Engineer: The target is a putative transcriptional regulator from Actinomycetota, possibly just one domain of it.

Target sequence: MPRRVIAGRPVGELEAEVLRRLWTISAPVTGKQLQAQFADRALAYTTLMTVLARLVGKGLVERVPDGRVMRFRAAGDPDELTAQAIGQLLASARDPRAVLAHLVEDIDDPALAADLAAILDRARRT

Starting nanobody, numbered sequentially along the chain: QVQLQESGGGLVQPGGSLRLSCAASGTTIEELVLGWYRQAPGKERELVASIDNDGDTGYAESVEGRFTISRDNVKNTLYLQMNSLKPEDTAMYYCRDIFDPSWGQGTQVTVSS

Analyst: All structures and binding effects here are computed, not measured, and could be mistaken.

Engineer: Does p.Val33Leu/p.Thr57Glu in the binder compromise recognition of the target?

Analyst: No, predicted recognition is about the same. In CDR1, Val33 only grazes the target's Met49, whereas leucine settles against its Met70. In CDR2, Glu57 keeps threonine's backbone hydrogen bond to target Lys32, but binder Asp54 loses contact with target Val69. Gain and loss may cancel, and the starting design remains the current lead.

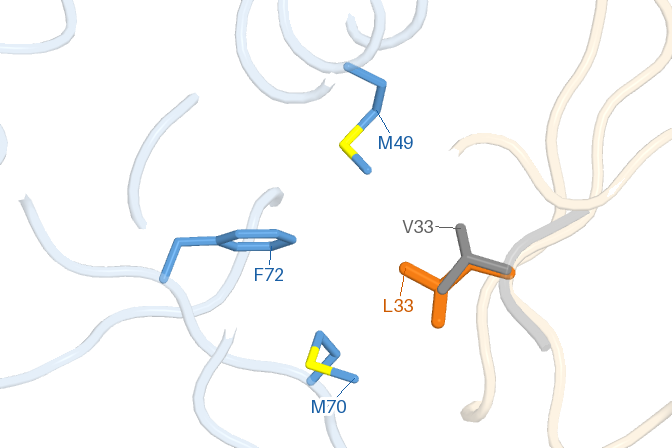
The binder's p.Val33Leu beside target Met49, Met70 and Phe72, with the old side chain gray, the new one orange and target residues blue. Throughout, dashed lines are the polar contacts of just the one model drawn; the text goes by what most predictions agree on, which may be fewer bonds.

Engineer: Is p.Asp52Tyr/p.Phe99Leu harmful or helpful to the complex?

Analyst: Very harmful, the prediction says. Phe99 in CDR3 lies against the target's Met49, Ala53, Val56, Arg63 and Phe72, a largely hydrophobic patch. Leucine may fill it poorly, while tyrosine adds bulk where binder Asp52 skims target Tyr45. The variant has no reliable docked position, so either explanation is an inference.

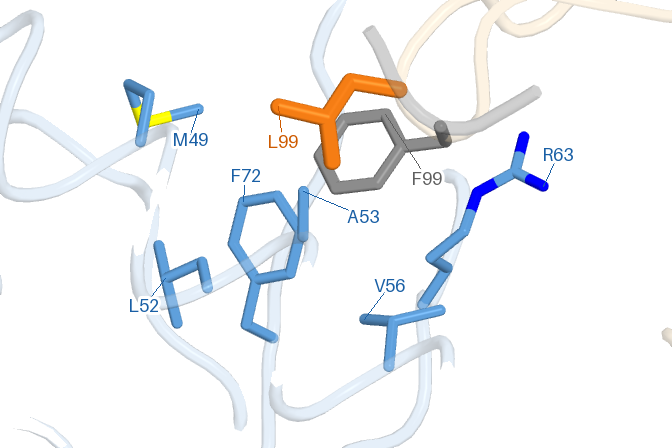
The binder's p.Phe99Leu with target Met49, Leu52, Ala53, Val56, Arg63 and Phe72.

Engineer: Is the p.Asn53Gln/p.Asp54Glu variant worth pursuing for binding?

Analyst: Not for binding, which is predicted to be essentially unchanged. Both CDR2 side chains grow by a methylene and keep their partners in a target loop, Arg68 and Val69 respectively. Binder Phe99 picks up target Leu52, but binder Thr57 loses its hydrogen bond to target Lys32. The current lead stays.

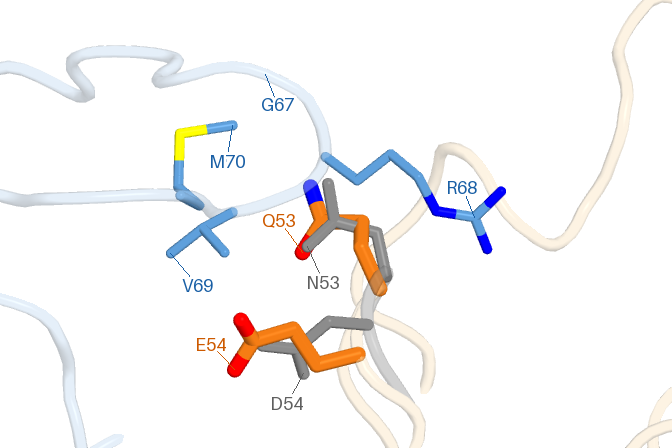
The binder's p.Asn53Gln/p.Asp54Glu beside target Gly67, Arg68, Val69 and Met70.

Engineer: Does p.Asn53Thr/p.Gly58Ser lose or gain affinity relative to the current lead?

Analyst: It loses predicted affinity, and its placement becomes uncertain. Binder Asn53 rests on target Arg68, which a short, branched threonine might not reach as well. Binder Gly58 sits just off the target's Tyr45 and Thr46, where even serine could be a tight fit.

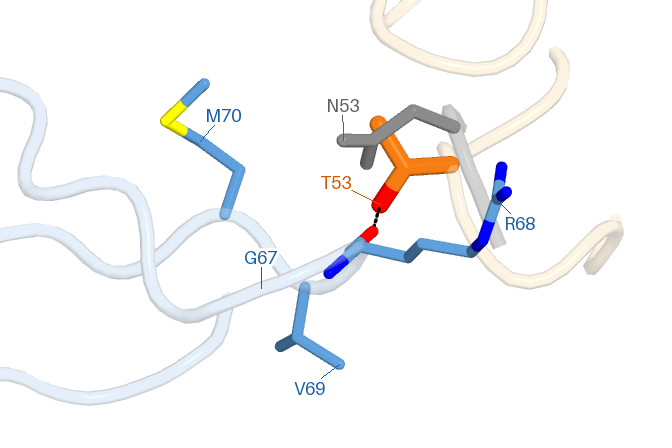
The binder's p.Asn53Thr near target Gly67, Arg68, Val69 and Met70.

Engineer: Does p.Tyr59Phe/p.Phe99His compromise recognition?

Analyst: Yes, predicted recognition is severely compromised, with no convincing binding mode. Binder Tyr59 has only a glancing contact with target Thr46, so I suspect position 99 more. Histidine keeps a ring there, but a smaller, polar one that probably suits the patch around target Val56 and Phe72 poorly.

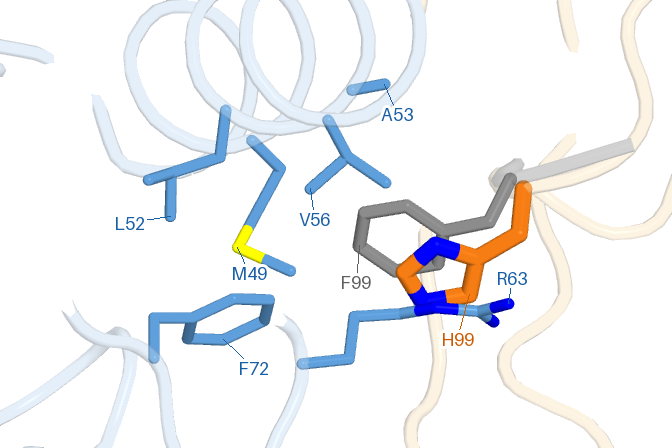
The binder's p.Phe99His, overlaid on the earlier design's pose, with target Met49, Ala53, Val56 and Phe72.

Engineer: Is p.Asn53Phe/p.Asp56His harmful or helpful?

Analyst: Harmful in the prediction. Phenylalanine puts a bulky nonpolar ring where the binder's amide meets target Arg68. Histidine removes a negative charge from CDR2 at the fringe of target Lys32. Without a trustworthy model of the complex, I can't say which matters more.

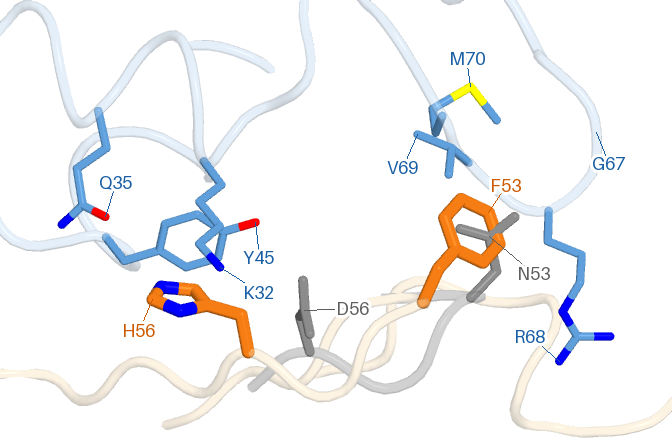
The binder's p.Asn53Phe/p.Asp56His with target Lys32, Tyr45, Arg68 and Val69.

Engineer: Is p.Tyr59Ser/p.Phe99Val worth pursuing?

Analyst: No, it is expected to bind worse, and it finds no clear position on the target. Valine is hydrophobic, but probably too short to span the surface that binder Phe99 covers from target Met49 to Phe72. Serine also strips away the ring beside target Thr46, which may contribute.

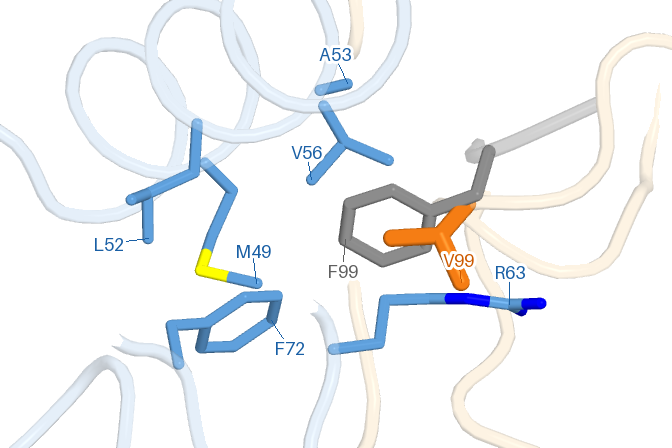
The binder's p.Phe99Val with target Met49, Ala53, Val56, Arg63 and Phe72.

Engineer: Which way does affinity move with p.Asn53Trp/p.Asp56Gln/p.Gly58Phe?

Analyst: Predicted affinity falls sharply. CDR2 takes on large rings beside the target's Arg68 and Tyr45, and gives up a charge near its Lys32. Crowding is a plausible cause, though the docking is too uncertain to show it.

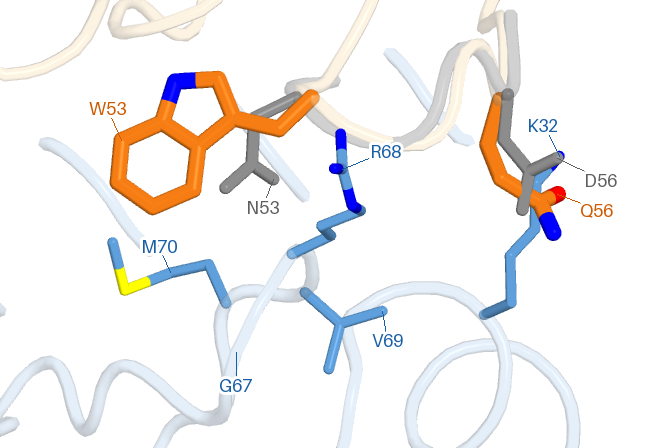
The binder's p.Asn53Trp/p.Asp56Gln, overlaid on the earlier design's pose, near target Lys32, Arg68, Val69 and Met70.

Engineer: Does p.Val33Ile/p.Thr57Leu compromise recognition?

Analyst: No, predicted recognition improves, and this becomes the current lead. Where valine only brushes target Met49, Ile33 nestles against both Met49 and Met70. Isoleucine keeps valine's branching and adds a carbon, which seems to suit those flexible, nonpolar methionines. Binder Leu57 retains the backbone hydrogen bond to target Lys32. The new packing favors position 33 as the cause, but the edits aren't separated.

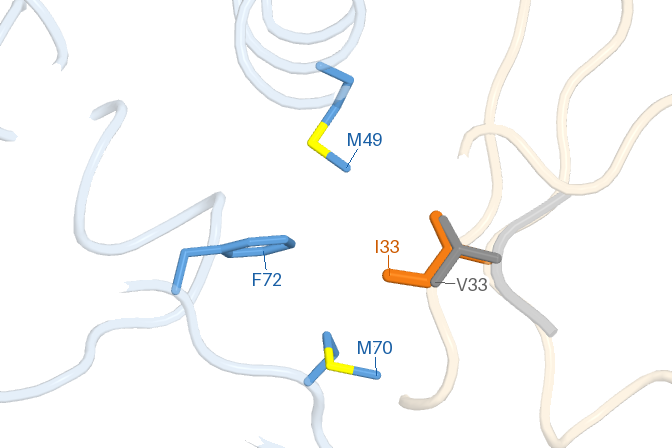
The binder's p.Val33Ile with target Met49, Met70 and Phe72.

Engineer: Is p.Asp52Gln/p.Asn53Pro/p.Gly58Ala harmful or helpful?

Analyst: It is predicted to be very harmful, leaving no dependable pose. In the current lead, binder Asp52 leans on target Tyr45 and hydrogen-bonds to it, a fit that longer, neutral glutamine may upset. Proline could distort CDR2 beside target Arg68, and alanine adds a methyl near target Tyr45 and Thr46.

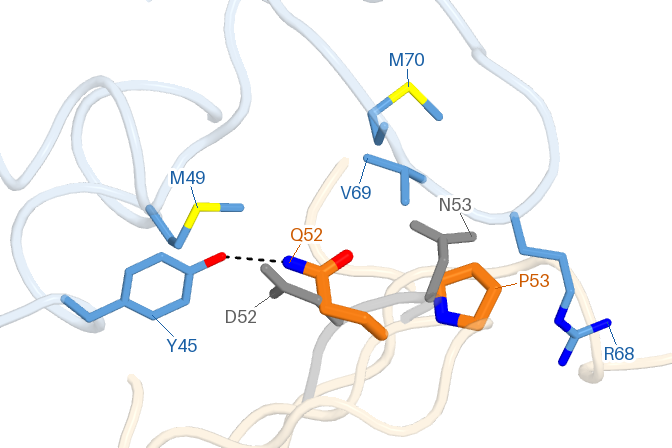
The binder's p.Asp52Gln/p.Asn53Pro with target Tyr45, Met49, Arg68, Val69 and Met70.

Engineer: Is p.Ser50Thr/p.Tyr59His worth pursuing?

Analyst: Yes, it is expected to bind better, and both edits carry forward. Binder Ser50 hardly reaches the target's Tyr45 and Thr46, while threonine sits against its Tyr45 and Met49, perhaps because the extra methyl fills a small gap. Binder His59 remains as marginal to target Thr46 as tyrosine is. The gain comes despite binder Phe99 losing contact with target Met49.

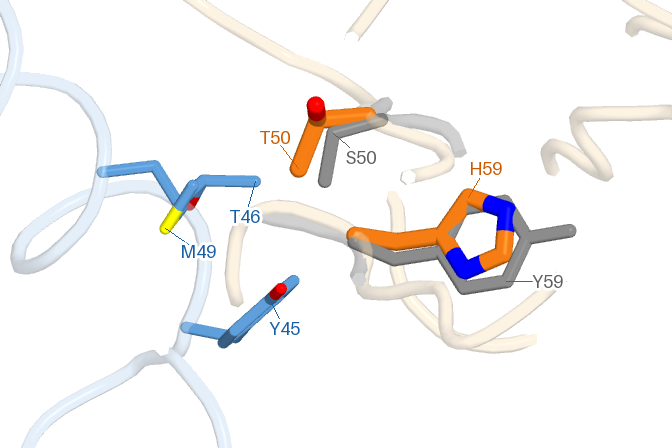
The binder's p.Ser50Thr/p.Tyr59His beside target Tyr45, Thr46 and Met49.

Engineer: Does p.Gly58Tyr/p.Phe99Tyr lose or gain affinity?

Analyst: It loses a great deal of predicted affinity and cannot be placed with confidence. At binder position 99, tyrosine adds just a hydroxyl, but burying it near target Ala53, Val56 and Phe72 could be costly. The tyrosine replacing Gly58 could equally be responsible, by crowding target Tyr45 and Thr46.

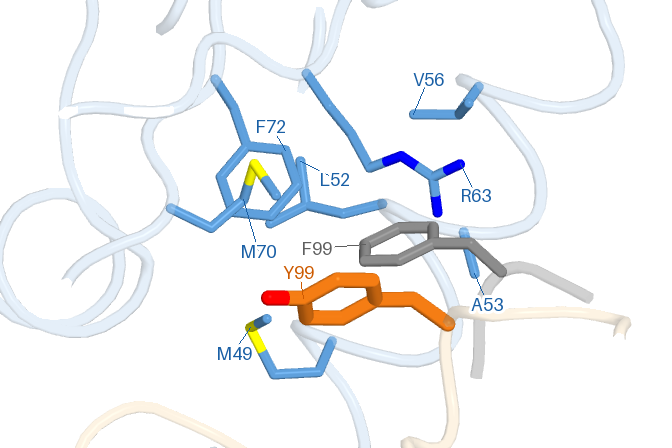
The binder's p.Phe99Tyr with target Ala53, Val56, Arg63, Met70 and Phe72.

Engineer: Does p.Asn53Gln/p.Asp56Asn/p.Asp100Gly compromise recognition?

Analyst: No, modelled recognition improves, making this the current lead. Binder Asn53 now only skirts the target loop, whereas the longer Gln53 hydrogen-bonds to the backbone of target Arg68 and lies along Arg68 and Val69. Binder Asn56 rests on target Lys32 as aspartate does, and position 100 in CDR3 has no lasting contact either way.

Nearby, binder Thr50 trades target Tyr45 and Met49 for Thr46. The binder's Asp52 gains packing with target Tyr45 and its Phe99 regains Met49, while its Asp54 slips off Val69.

Engineer: Why would Gln53 matter now, when its earlier step is neutral?

Analyst: That variant has different accompanying edits and lacks the hydrogen bond. Context may decide whether the bond forms, and the two aspartate replacements may also contribute.

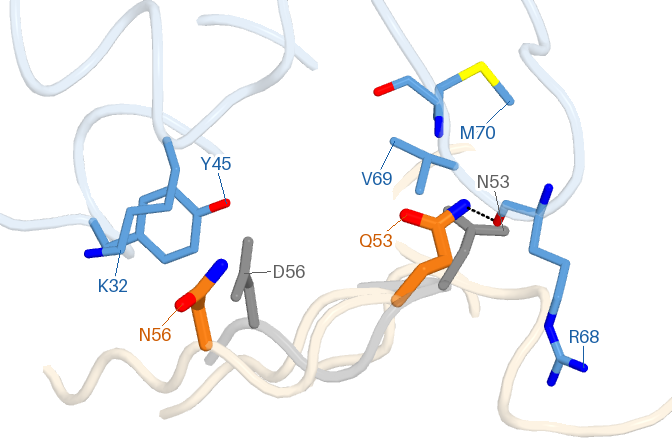
The binder's p.Asn53Gln/p.Asp56Asn with target Lys32, Tyr45, Arg68, Val69 and Met70.

Engineer: Is p.Ile33Val/p.Thr50Ala harmful or helpful?

Analyst: Harmful, as computed, so the current lead stands. Binder Ile33 presses on target Met49, Met70 and Phe72, while valine just grazes the methionines. Binder Ala50 meets target Tyr45 instead of Thr46, and binder Asp52 loses its packing on Tyr45. Trimming both side chains probably loosens the fit, consistent with the earlier gains when these positions grow.

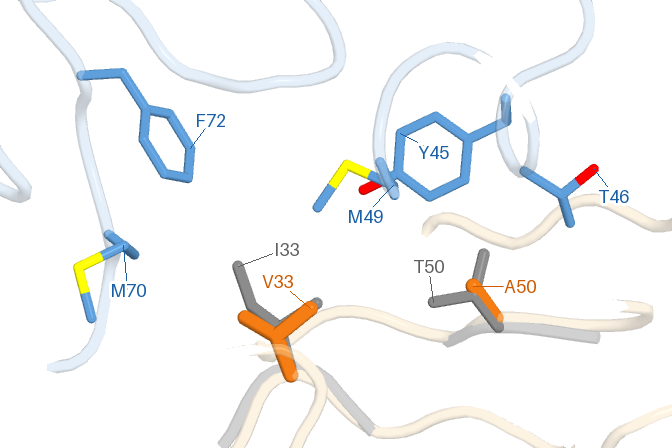
The binder's p.Ile33Val/p.Thr50Ala with target Tyr45, Thr46, Met49, Met70 and Phe72.

Engineer: Is p.Asp54Glu/p.Ile98Val worth pursuing?

Analyst: Yes, predicted binding is better, and it becomes the current lead. Glutamate's extra methylene appears to turn the faint contact between binder position 54 and target Val69 into real packing. Binder Thr50 also regains target Tyr45. In CDR3, Val98 only skims target Met49 and Ala53, like isoleucine, so the contacts don't reveal its part. Glu54 also appears in a neutral step, so any benefit may depend on context.

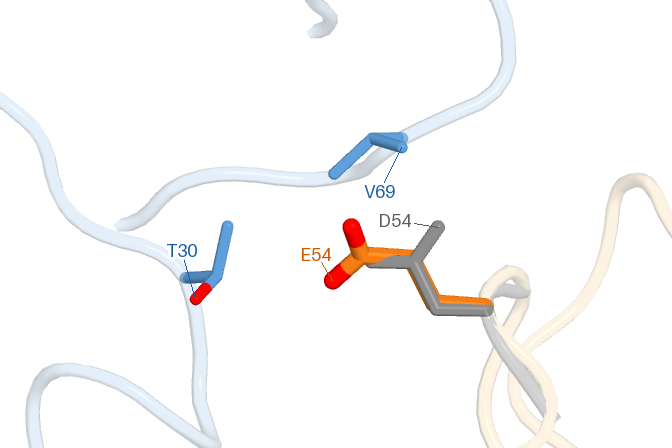
The binder's p.Asp54Glu beside target Thr30 and Val69.

Engineer: Does p.Glu30Arg/p.Leu57Ile/p.Gly58Ile gain or lose affinity?

Analyst: It loses heavily in the prediction, with no credible docking. Glu30 in CDR1 forms a salt bridge with target Arg68, and arginine would put like charges together. The isoleucines also add branching near the binder's backbone, beside target Tyr45 and Thr46. Either could disrupt the complex.

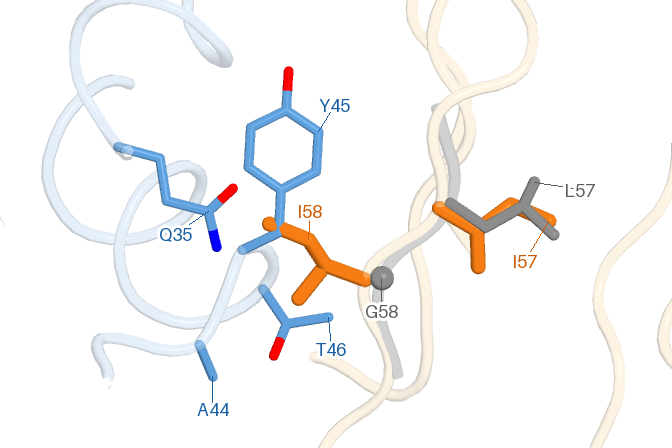
The binder's p.Leu57Ile/p.Gly58Ile, overlaid on the earlier design's pose, with target Gln35, Ala44, Tyr45 and Thr46.

Engineer: Does p.Glu30Gly/p.Leu57Phe/p.Phe99Ser compromise recognition?

Analyst: Yes, predicted recognition is badly compromised, and no pose is reliable. Glycine cannot form the salt bridge to target Arg68, and serine offers little to the patch binder Phe99 covers, which now includes target Leu52. Losing both anchors likely explains it, leaving the effect of binder Phe57 near target Tyr45 unknown.

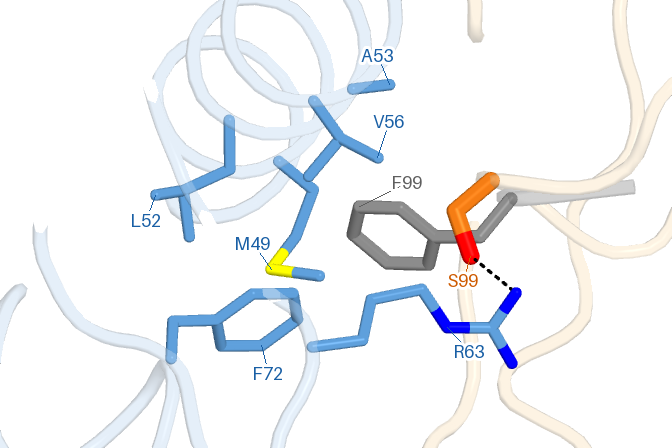
The binder's p.Phe99Ser with target Met49, Leu52, Ala53, Val56, Arg63 and Phe72.

Engineer: Which design comes out best overall?

Analyst: The one carrying p.Val33Ile/p.Ser50Thr/p.Asn53Gln/p.Asp54Glu/p.Asp56Asn/p.Thr57Leu/p.Tyr59His/p.Ile98Val/p.Asp100Gly. It is predicted to bind far better than the start, with a confidently modelled interface.

Final sequence: QVQLQESGGGLVQPGGSLRLSCAASGTTIEELILGWYRQAPGKERELVATIDQEGNLGHAESVEGRFTISRDNVKNTLYLQMNSLKPEDTAMYYCRDVFGPSWGQGTQVTVSS

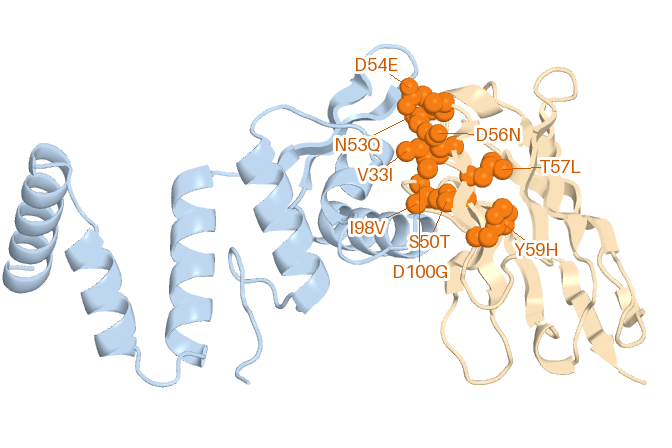
The whole final complex, with the target pale blue, the binder pale orange and side chains that differ from the start as orange spheres.

Engineer: What does this target want from a binder?

Analyst: The predictions favor phenylalanine at binder position 99, covering the target's helical Met49, Leu52, Ala53 and Val56 and its strand residues Arg63 and Phe72. Around that, they favor modest nonpolar additions: Ile33 against target Met49, and Thr50 against target Tyr45 and Thr46, with the binder's framework Leu47 also on Thr46.

The favored polar contacts are binder Glu30's salt bridge to target Arg68, Asp52's hydrogen bond to target Tyr45, and Gln53's to the Arg68 backbone. Binder Glu54 and Asn56 add packing on target Val69 and Lys32, respectively.

The predictions argue against replacing binder Phe99, adding any side chain at Gly58, giving up the acids at 30 and 52, or putting a ring or threonine at 53. Since every step combines edits, these preferences are inferences, best supported at 58 and 99, where a range of replacements all accompany weaker predicted binding.